Target, a type II toxin-antitoxin system RelE/ParE family toxin from a Verrucomicrobiota bacterium: MGLEIRLTKRAEEDLNEIFNYVAQDNPDAAERFAQRLLKRTEILRTFPNAGRTFRKRERIRRLVEGPILILYTVHLQARQVEIRRFWHGARGTPKGDDI

Starting antibody Fv: VH: QVQLVQSGAEVKKPGSSVKVSCKASGGTSDRYIFGWVRQAPGQGLEWVGSVLATYDRINYARKFQGRVTITADKSSNIAYMELTSLRFEDTAVYYCARLSRLSDGTVLSYFIYTMDVWGQGTTVTVSS VL: QSALTQPPSASGSPGQSVTISCTGTYNDPGGKNYISWYQQHAGKVPKLMIFEVNKRPSGVPDRFSGSKSGNTASLTVSGLQAEDEADYYCSSQRLLRTDSVFGGGTKLTVL

The site comprised a strand (Ile5 to Leu7) and helical stretches between Glu12 and Arg45, mixing hydrophobic residues (Leu7, Leu15, Phe19, Leu38) with acidic ones (Glu12, Asp28, Glu31). Binder residues are marked VH or VL and numbered sequentially along each chain; unmarked residues are the target's.

Every structure and effect came from a prediction model, and nothing was measured at the bench. Each variant was compared with the parent, the best design at that point.

VH p.Asp30Asn + VL p.Leu96Tyr replaced an aspartate salt-bridged to Lys9 and a leucine resting against Asn16 and Phe19. By the model, binding became far less likely. The tyrosine kept Phe19 and hydrogen-bonded to Asn20, but the salt bridge disappeared and VH Arg57 left Phe19. The larger ring may have displaced its neighbours.

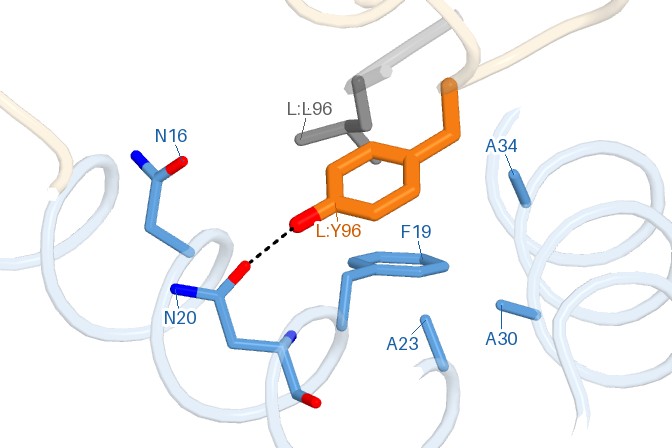
VL p.Leu96Tyr near Asn16, Phe19 and Asn20, with the old side chain gray, the new one orange and target residues blue. Throughout, dashed lines are the polar contacts of just the one model drawn; the text follows the consensus of the predictions, so the two can differ.

VH p.Tyr55Asp + VH p.Tyr110Ser + VH p.Phe111Gly changed three aromatics. The first had touched Glu13, Asn16 and Asn20; the second Arg6, Leu7 and Glu12; the third Leu7, Glu12, Leu15 and Leu38. This variant was predicted to be far less likely to bind. It could not be placed reliably, plausibly because small side chains could not cover the same surface.

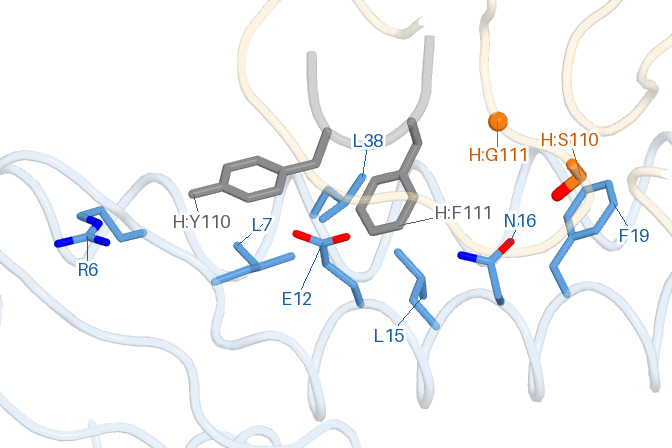
VH p.Tyr110Ser + VH p.Phe111Gly overlaid on the parent's pose, with Leu7, Glu12, Leu15 and Leu38.

In VL p.Pro29Asp + VL p.Lys32Glu, the proline had made no stable contact and the lysine had grazed Glu31 and Gln35. The model found the variant more likely to bind, and it became the parent. VL Asp29 made a backbone hydrogen bond to Arg32, while VL Glu32 only brushed Glu31. The new bond perhaps outweighed bringing an acid close to Asp28.

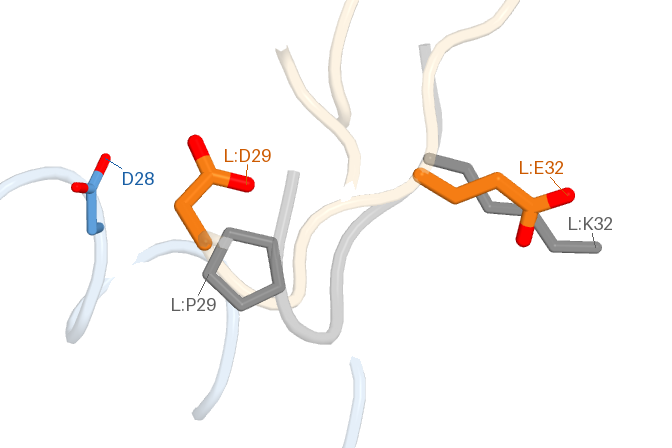
VL p.Pro29Asp + VL p.Lys32Glu, with Asp28.

VH p.Asp104Lys + VH p.Leu108Glu altered an aspartate without lasting contacts and a leucine lying on Leu38. Modelled binding grew more likely, so both mutations were kept. The glutamate hydrogen-bonded to Gln35, although it sat near the like-charged Glu42, and the lysine found no partner. A polar side chain may have suited this edge of the hydrophobic patch.

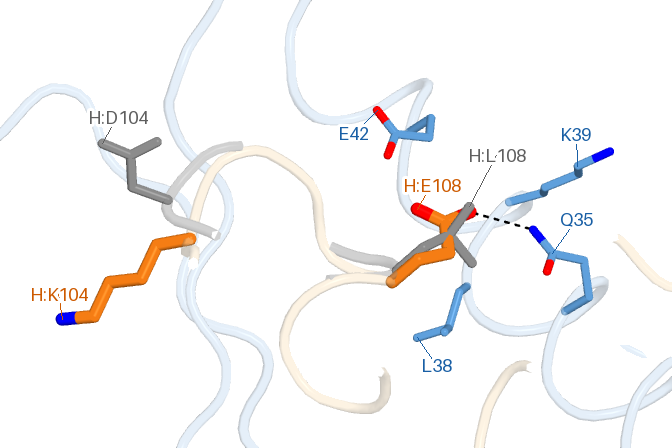
VH p.Asp104Lys + VH p.Leu108Glu, with Gln35, Leu38, Lys39 and Glu42.

VH p.Tyr32Ser + VH p.Ala53Pro + VH p.Leu99Tyr involved residues with no consistent hold on the target. The predicted chance of binding hardly moved, and the parent stayed. VH Tyr55 picked up Glu17, but the new residues engaged nothing, which probably explained the tolerance.

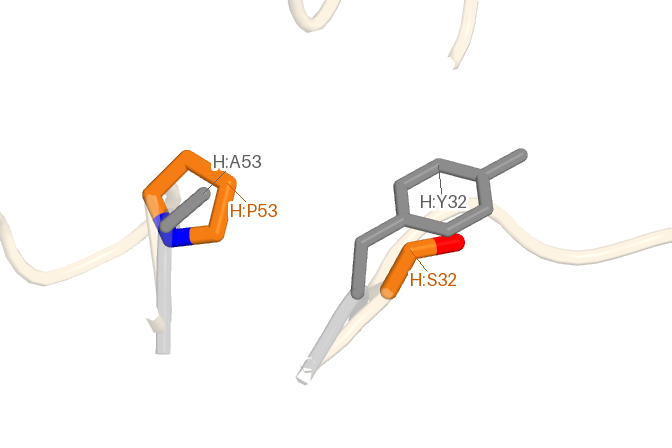
VH p.Tyr32Ser + VH p.Ala53Pro, with no target residue near enough to draw.

VH p.Arg31Tyr + VH p.Leu52Asn exchanged an arginine paired with Glu12 and a leucine lacking a regular partner. The variant was about as likely to bind as the parent, by the model, and was not kept. The tyrosine hydrogen-bonded to Glu12, possibly standing in for the salt bridge; the asparagine added no contact.

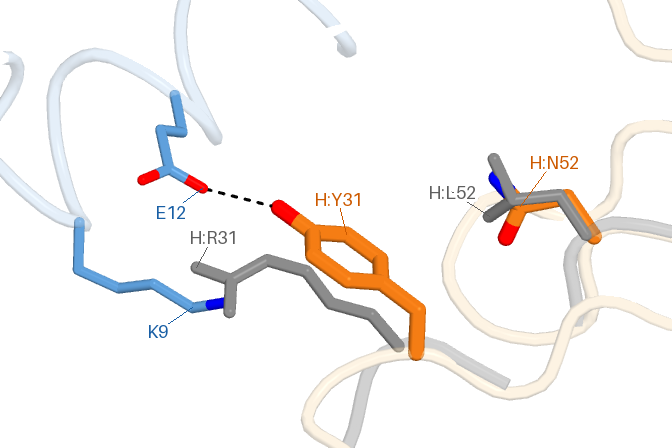
VH p.Arg31Tyr + VH p.Leu52Asn, with Lys9 and Glu12.

Before VL p.Gly31Ile + VL p.Leu95Arg, the glycine had skimmed Glu31 and the leucine had covered Ala34, Gln35 and Leu38. The computed likelihood of binding fell sharply. The isoleucine reached Asp28, Glu31 and Arg32, but the arginine gave up Ala34 and Gln35, and VH Arg101 lost its salt bridge to Glu12. Added bulk may have disturbed the fit across the site.

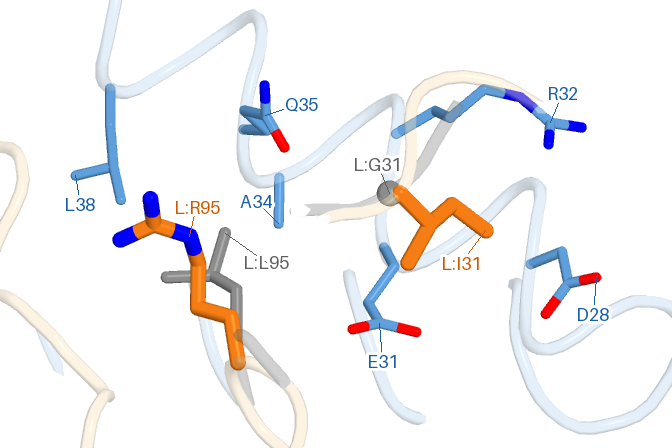
VL p.Gly31Ile + VL p.Leu95Arg, with Glu31, Arg32, Ala34, Gln35 and Leu38.

VH p.Tyr55Asn + VH p.Tyr110Phe + VH p.Tyr113Asn replaced tyrosines that had, respectively, lain against Glu13 and Asn16, hydrogen-bonded to the Leu7 backbone, and brushed Asn16. The model made binding far less likely. The pose shifted, VH Phe110 moved to Leu15 and Asn16, and salt bridges to Lys9 and Glu12 broke. Losing the hydroxyl that held the strand may have contributed, alongside the two missing rings.

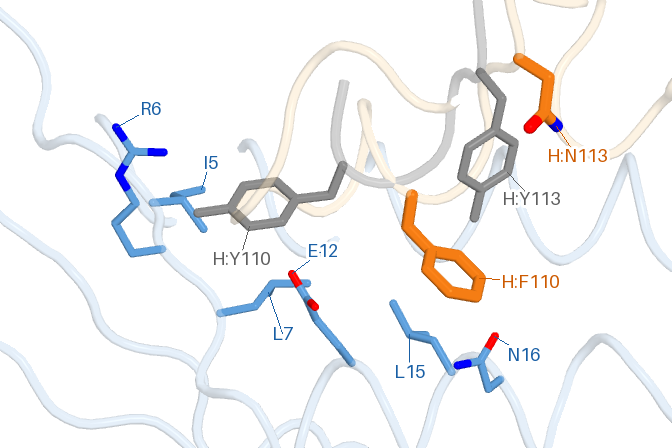
VH p.Tyr110Phe + VH p.Tyr113Asn, with Leu7, Glu12, Leu15 and Asn16.

VH p.Arg31Tyr + VH p.Gly105Thr + VH p.Thr106Gln changed the arginine paired with Glu12 and two residues glancing off Arg45. This combination was more likely to bind, by the model, and became the parent. The tyrosine again hydrogen-bonded to Glu12, contact with Arg45 stayed marginal, and VH Asp30 lost Lys9. These contacts did not explain the gain.

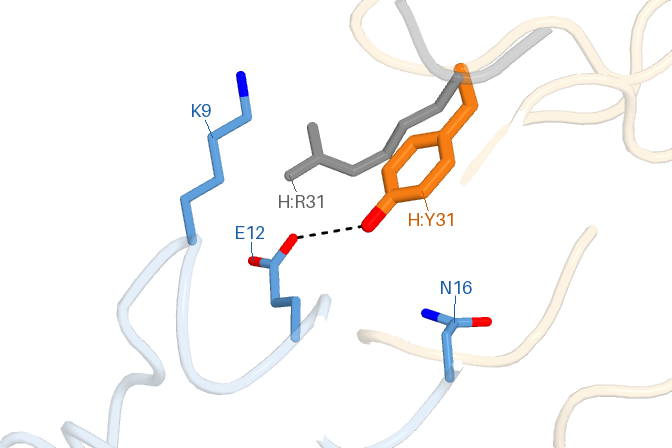
VH p.Arg31Tyr, with Lys9, Glu12 and Asn16.

VH p.Glu108Tyr + VL p.Leu96Glu substituted the glutamate near Glu42 and a leucine nestled among Leu15, Asn16 and Phe19. Binding was predicted to be less likely. In a different pose, the tyrosine met Asn20 and the new glutamate lay on Arg6 and Leu7, near Glu12. A charge was probably ill suited to the leucine's largely hydrophobic seat.

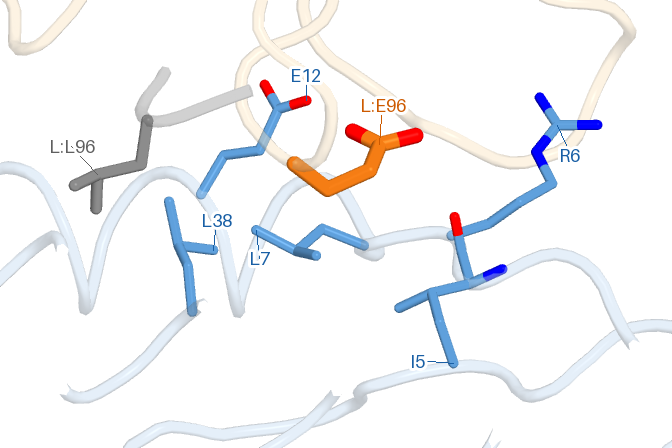
VL p.Leu96Glu with Arg6, Leu7 and Glu12, the parent overlaid on the new pose.

VH p.Arg101Tyr + VL p.Leu96Tyr changed that same leucine and an arginine salt-bridged to Glu12. The modelled chance of binding dropped steeply. VH Tyr101 hydrogen-bonded to Glu12 while VH Tyr31 let go of it, and VL Tyr96 added Ala34 to the leucine's contacts. Lost charge pairing, crowding by the larger VL side chain, or both could have been responsible.

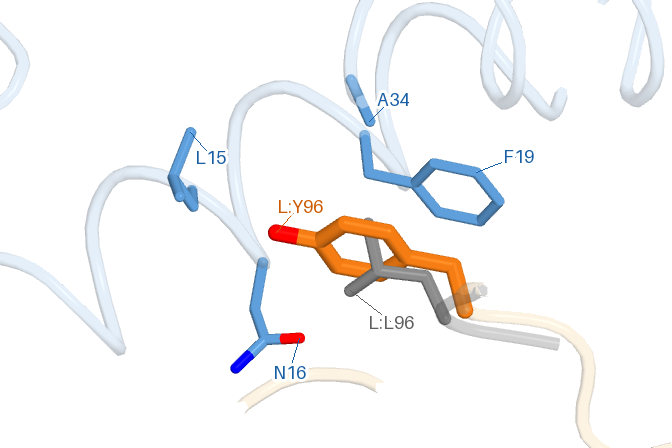
VL p.Leu96Tyr, with Leu15, Asn16, Phe19 and Ala34.

In VH p.Tyr31Lys + VH p.Arg57Tyr + VL p.Arg97Asn, the old tyrosine had bonded to Glu12, the VH arginine to Asn16 and Asn20, and the VL arginine to Asp28 and Glu31. The variant came out far less likely to bind in the model. No dependable pose emerged, perhaps because both arginines' polar networks and their packing against Phe19 were removed together.

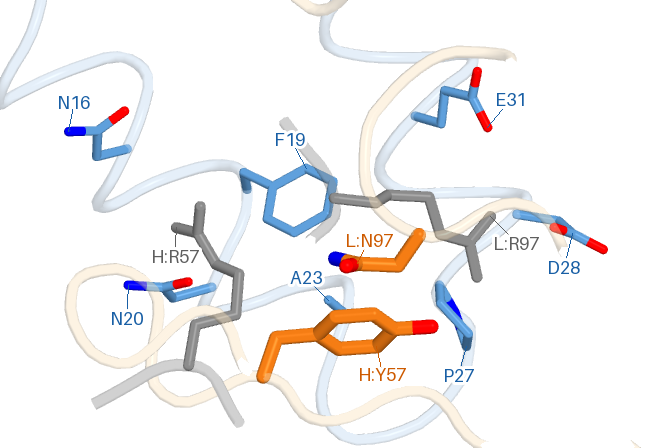
VH p.Arg57Tyr + VL p.Arg97Asn, with Asn16, Phe19, Asn20, Asp28 and Glu31.

VH p.Glu108Asn + VL p.Arg97Glu altered the acid beside Glu42 and the arginine bridging Asp28 and Glu31. Predicted binding became far less likely. The Fv adopted another pose, with the asparagine grazing Asn20 and the new glutamate unengaged. Repulsion from the acidic pair was a likely cause.

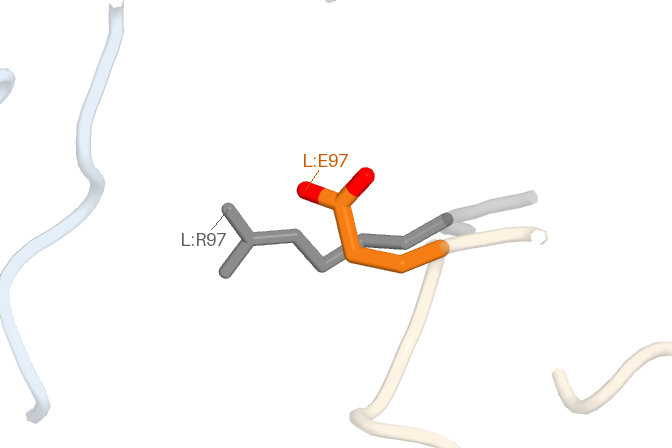
VL p.Arg97Glu, the parent overlaid on the new pose, with no target residue within drawing range.

VH p.Tyr31Leu + VH p.Gln106Leu replaced the tyrosine bonded to Glu12 and a glutamine skimming Arg45. The model saw essentially no change in the likelihood of binding, and the parent was retained. VH Leu106 still skimmed Arg45, while VH Leu31 made no stable contact, suggesting that this bond to Glu12 was dispensable.

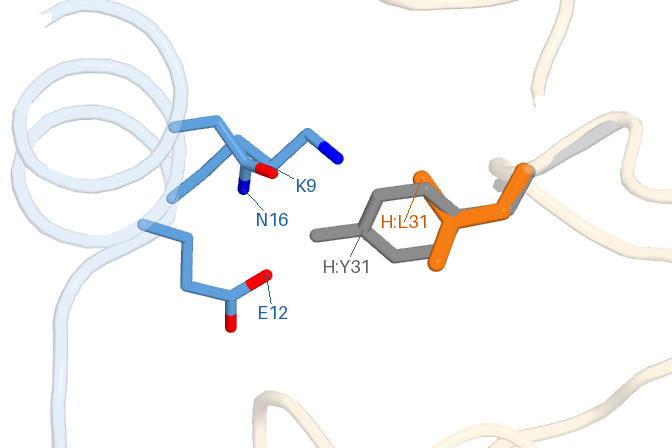
VH p.Tyr31Leu, with Lys9, Glu12 and Asn16.

VH p.Tyr55Asn + VL p.Asp29Phe + VL p.Leu95His changed a tyrosine touching Asn16 and Asn20, the aspartate near Asp28, and the leucine over Ala34, Gln35 and Leu38. Binding was far less likely, by the model. With no reliable pose the cause was uncertain, though lost packing would fit the earlier replacements of VH Tyr55 and VL Leu95.

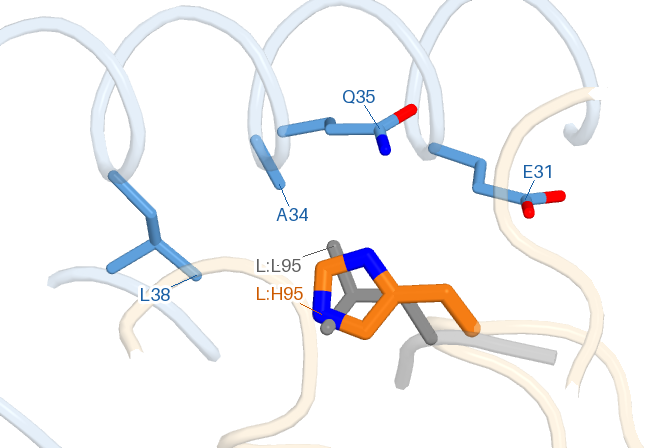
VL p.Leu95His overlaid on the parent's pose, with Glu31, Ala34, Gln35 and Leu38.

For VH p.Val107Ile + VH p.Phe111Leu, the valine had contacted Ile5, Leu7 and Leu38, and the phenylalanine Leu7, Glu12, Leu15 and Leu38. The computed chance of binding was much lower. The isoleucine added Glu42, but the leucine no longer reached Leu7 or Glu12, and neighbouring VL packing thinned. Shape apparently mattered here as well as hydrophobicity.

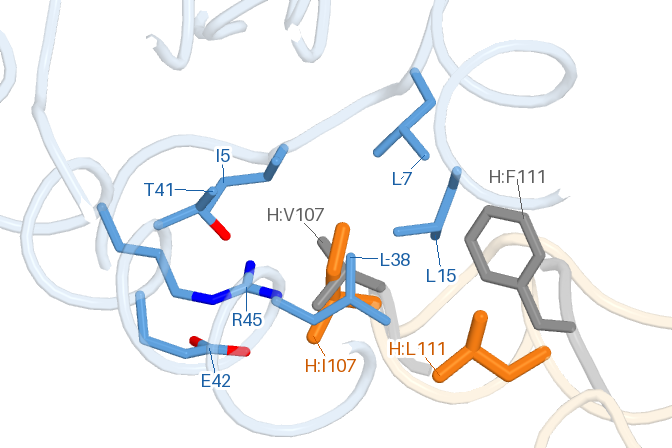
VH p.Val107Ile + VH p.Phe111Leu, with Ile5, Leu7, Leu15, Leu38 and Glu42.

VH p.Arg57Lys + VH p.Tyr110Arg exchanged the arginine engaging Asn16, Phe19 and Asn20 and the tyrosine against Arg6, Leu7 and Glu12. The model rated this variant far less likely to bind. The lysine held only Asn20, and the new arginine left the strand while salt-bridging Glu12. That charge pair seemingly could not replace the lost packing and hydrogen bonds.

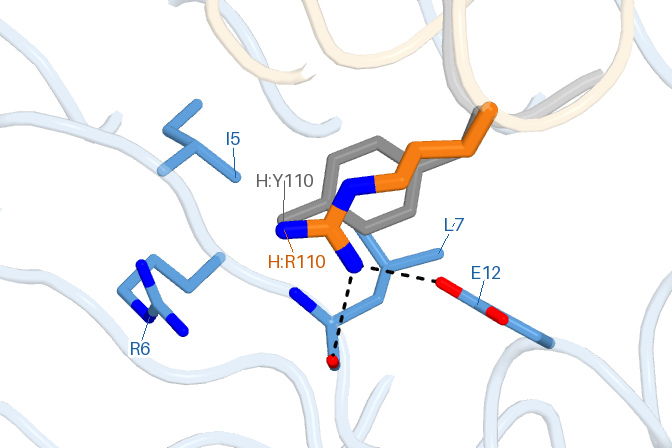
VH p.Tyr110Arg, with Ile5, Arg6, Leu7 and Glu12.

The best design carried VH p.Arg31Tyr + VH p.Asp104Lys + VH p.Gly105Thr + VH p.Thr106Gln + VH p.Leu108Glu + VL p.Pro29Asp + VL p.Lys32Glu. By the model, it was far more likely to bind than the starting Fv, and its interface was confidently predicted.

Final sequence: VH: QVQLVQSGAEVKKPGSSVKVSCKASGGTSDYYIFGWVRQAPGQGLEWVGSVLATYDRINYARKFQGRVTITADKSSNIAYMELTSLRFEDTAVYYCARLSRLSKTQVESYFIYTMDVWGQGTTVTVSS VL: QSALTQPPSASGSPGQSVTISCTGTYNDDGGENYISWYQQHAGKVPKLMIFEVNKRPSGVPDRFSGSKSGNTASLTVSGLQAEDEADYYCSSQRLLRTDSVFGGGTKLTVL

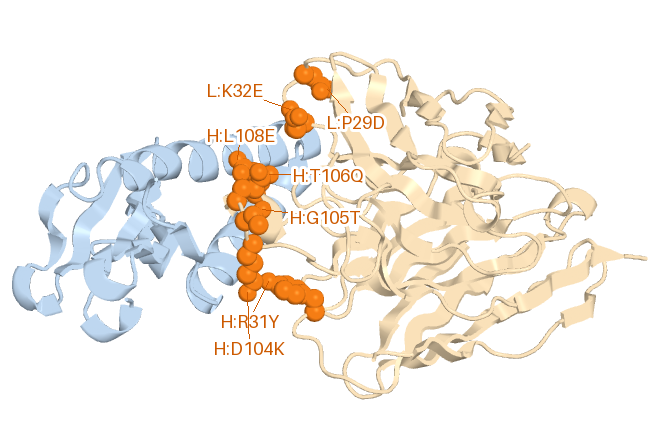
The final complex, with the target pale blue, the binder pale orange and side chains differing from the start as orange spheres.

The predictions favored keeping the core and varying its rim, although mutations always came in groups and no single effect was isolated. The core used closely fitting hydrophobic side chains: VH Val107 and aromatic VH Phe111 over Leu7 and Leu38, VL Leu95 on Ala34 and Leu38, and VL Leu96 on Leu15 and Phe19. VH Tyr110 supplied a ring and a hydrogen bond to the strand, and VH Tyr55 a ring against Asn16. Arginines suited the polar surroundings, with VH Arg57 at Asn16 and Asn20, VH Arg101 at Glu12, and VL Arg94 (never varied) and VL Arg97 at the acidic patch around Glu31. VH position 31 accepted arginine, tyrosine or leucine. The predictions disfavored variants that shrank the core aromatics, put charge or bulk in place of the two VL leucines, or replaced VH Arg57, VH Arg101 or VL Arg97.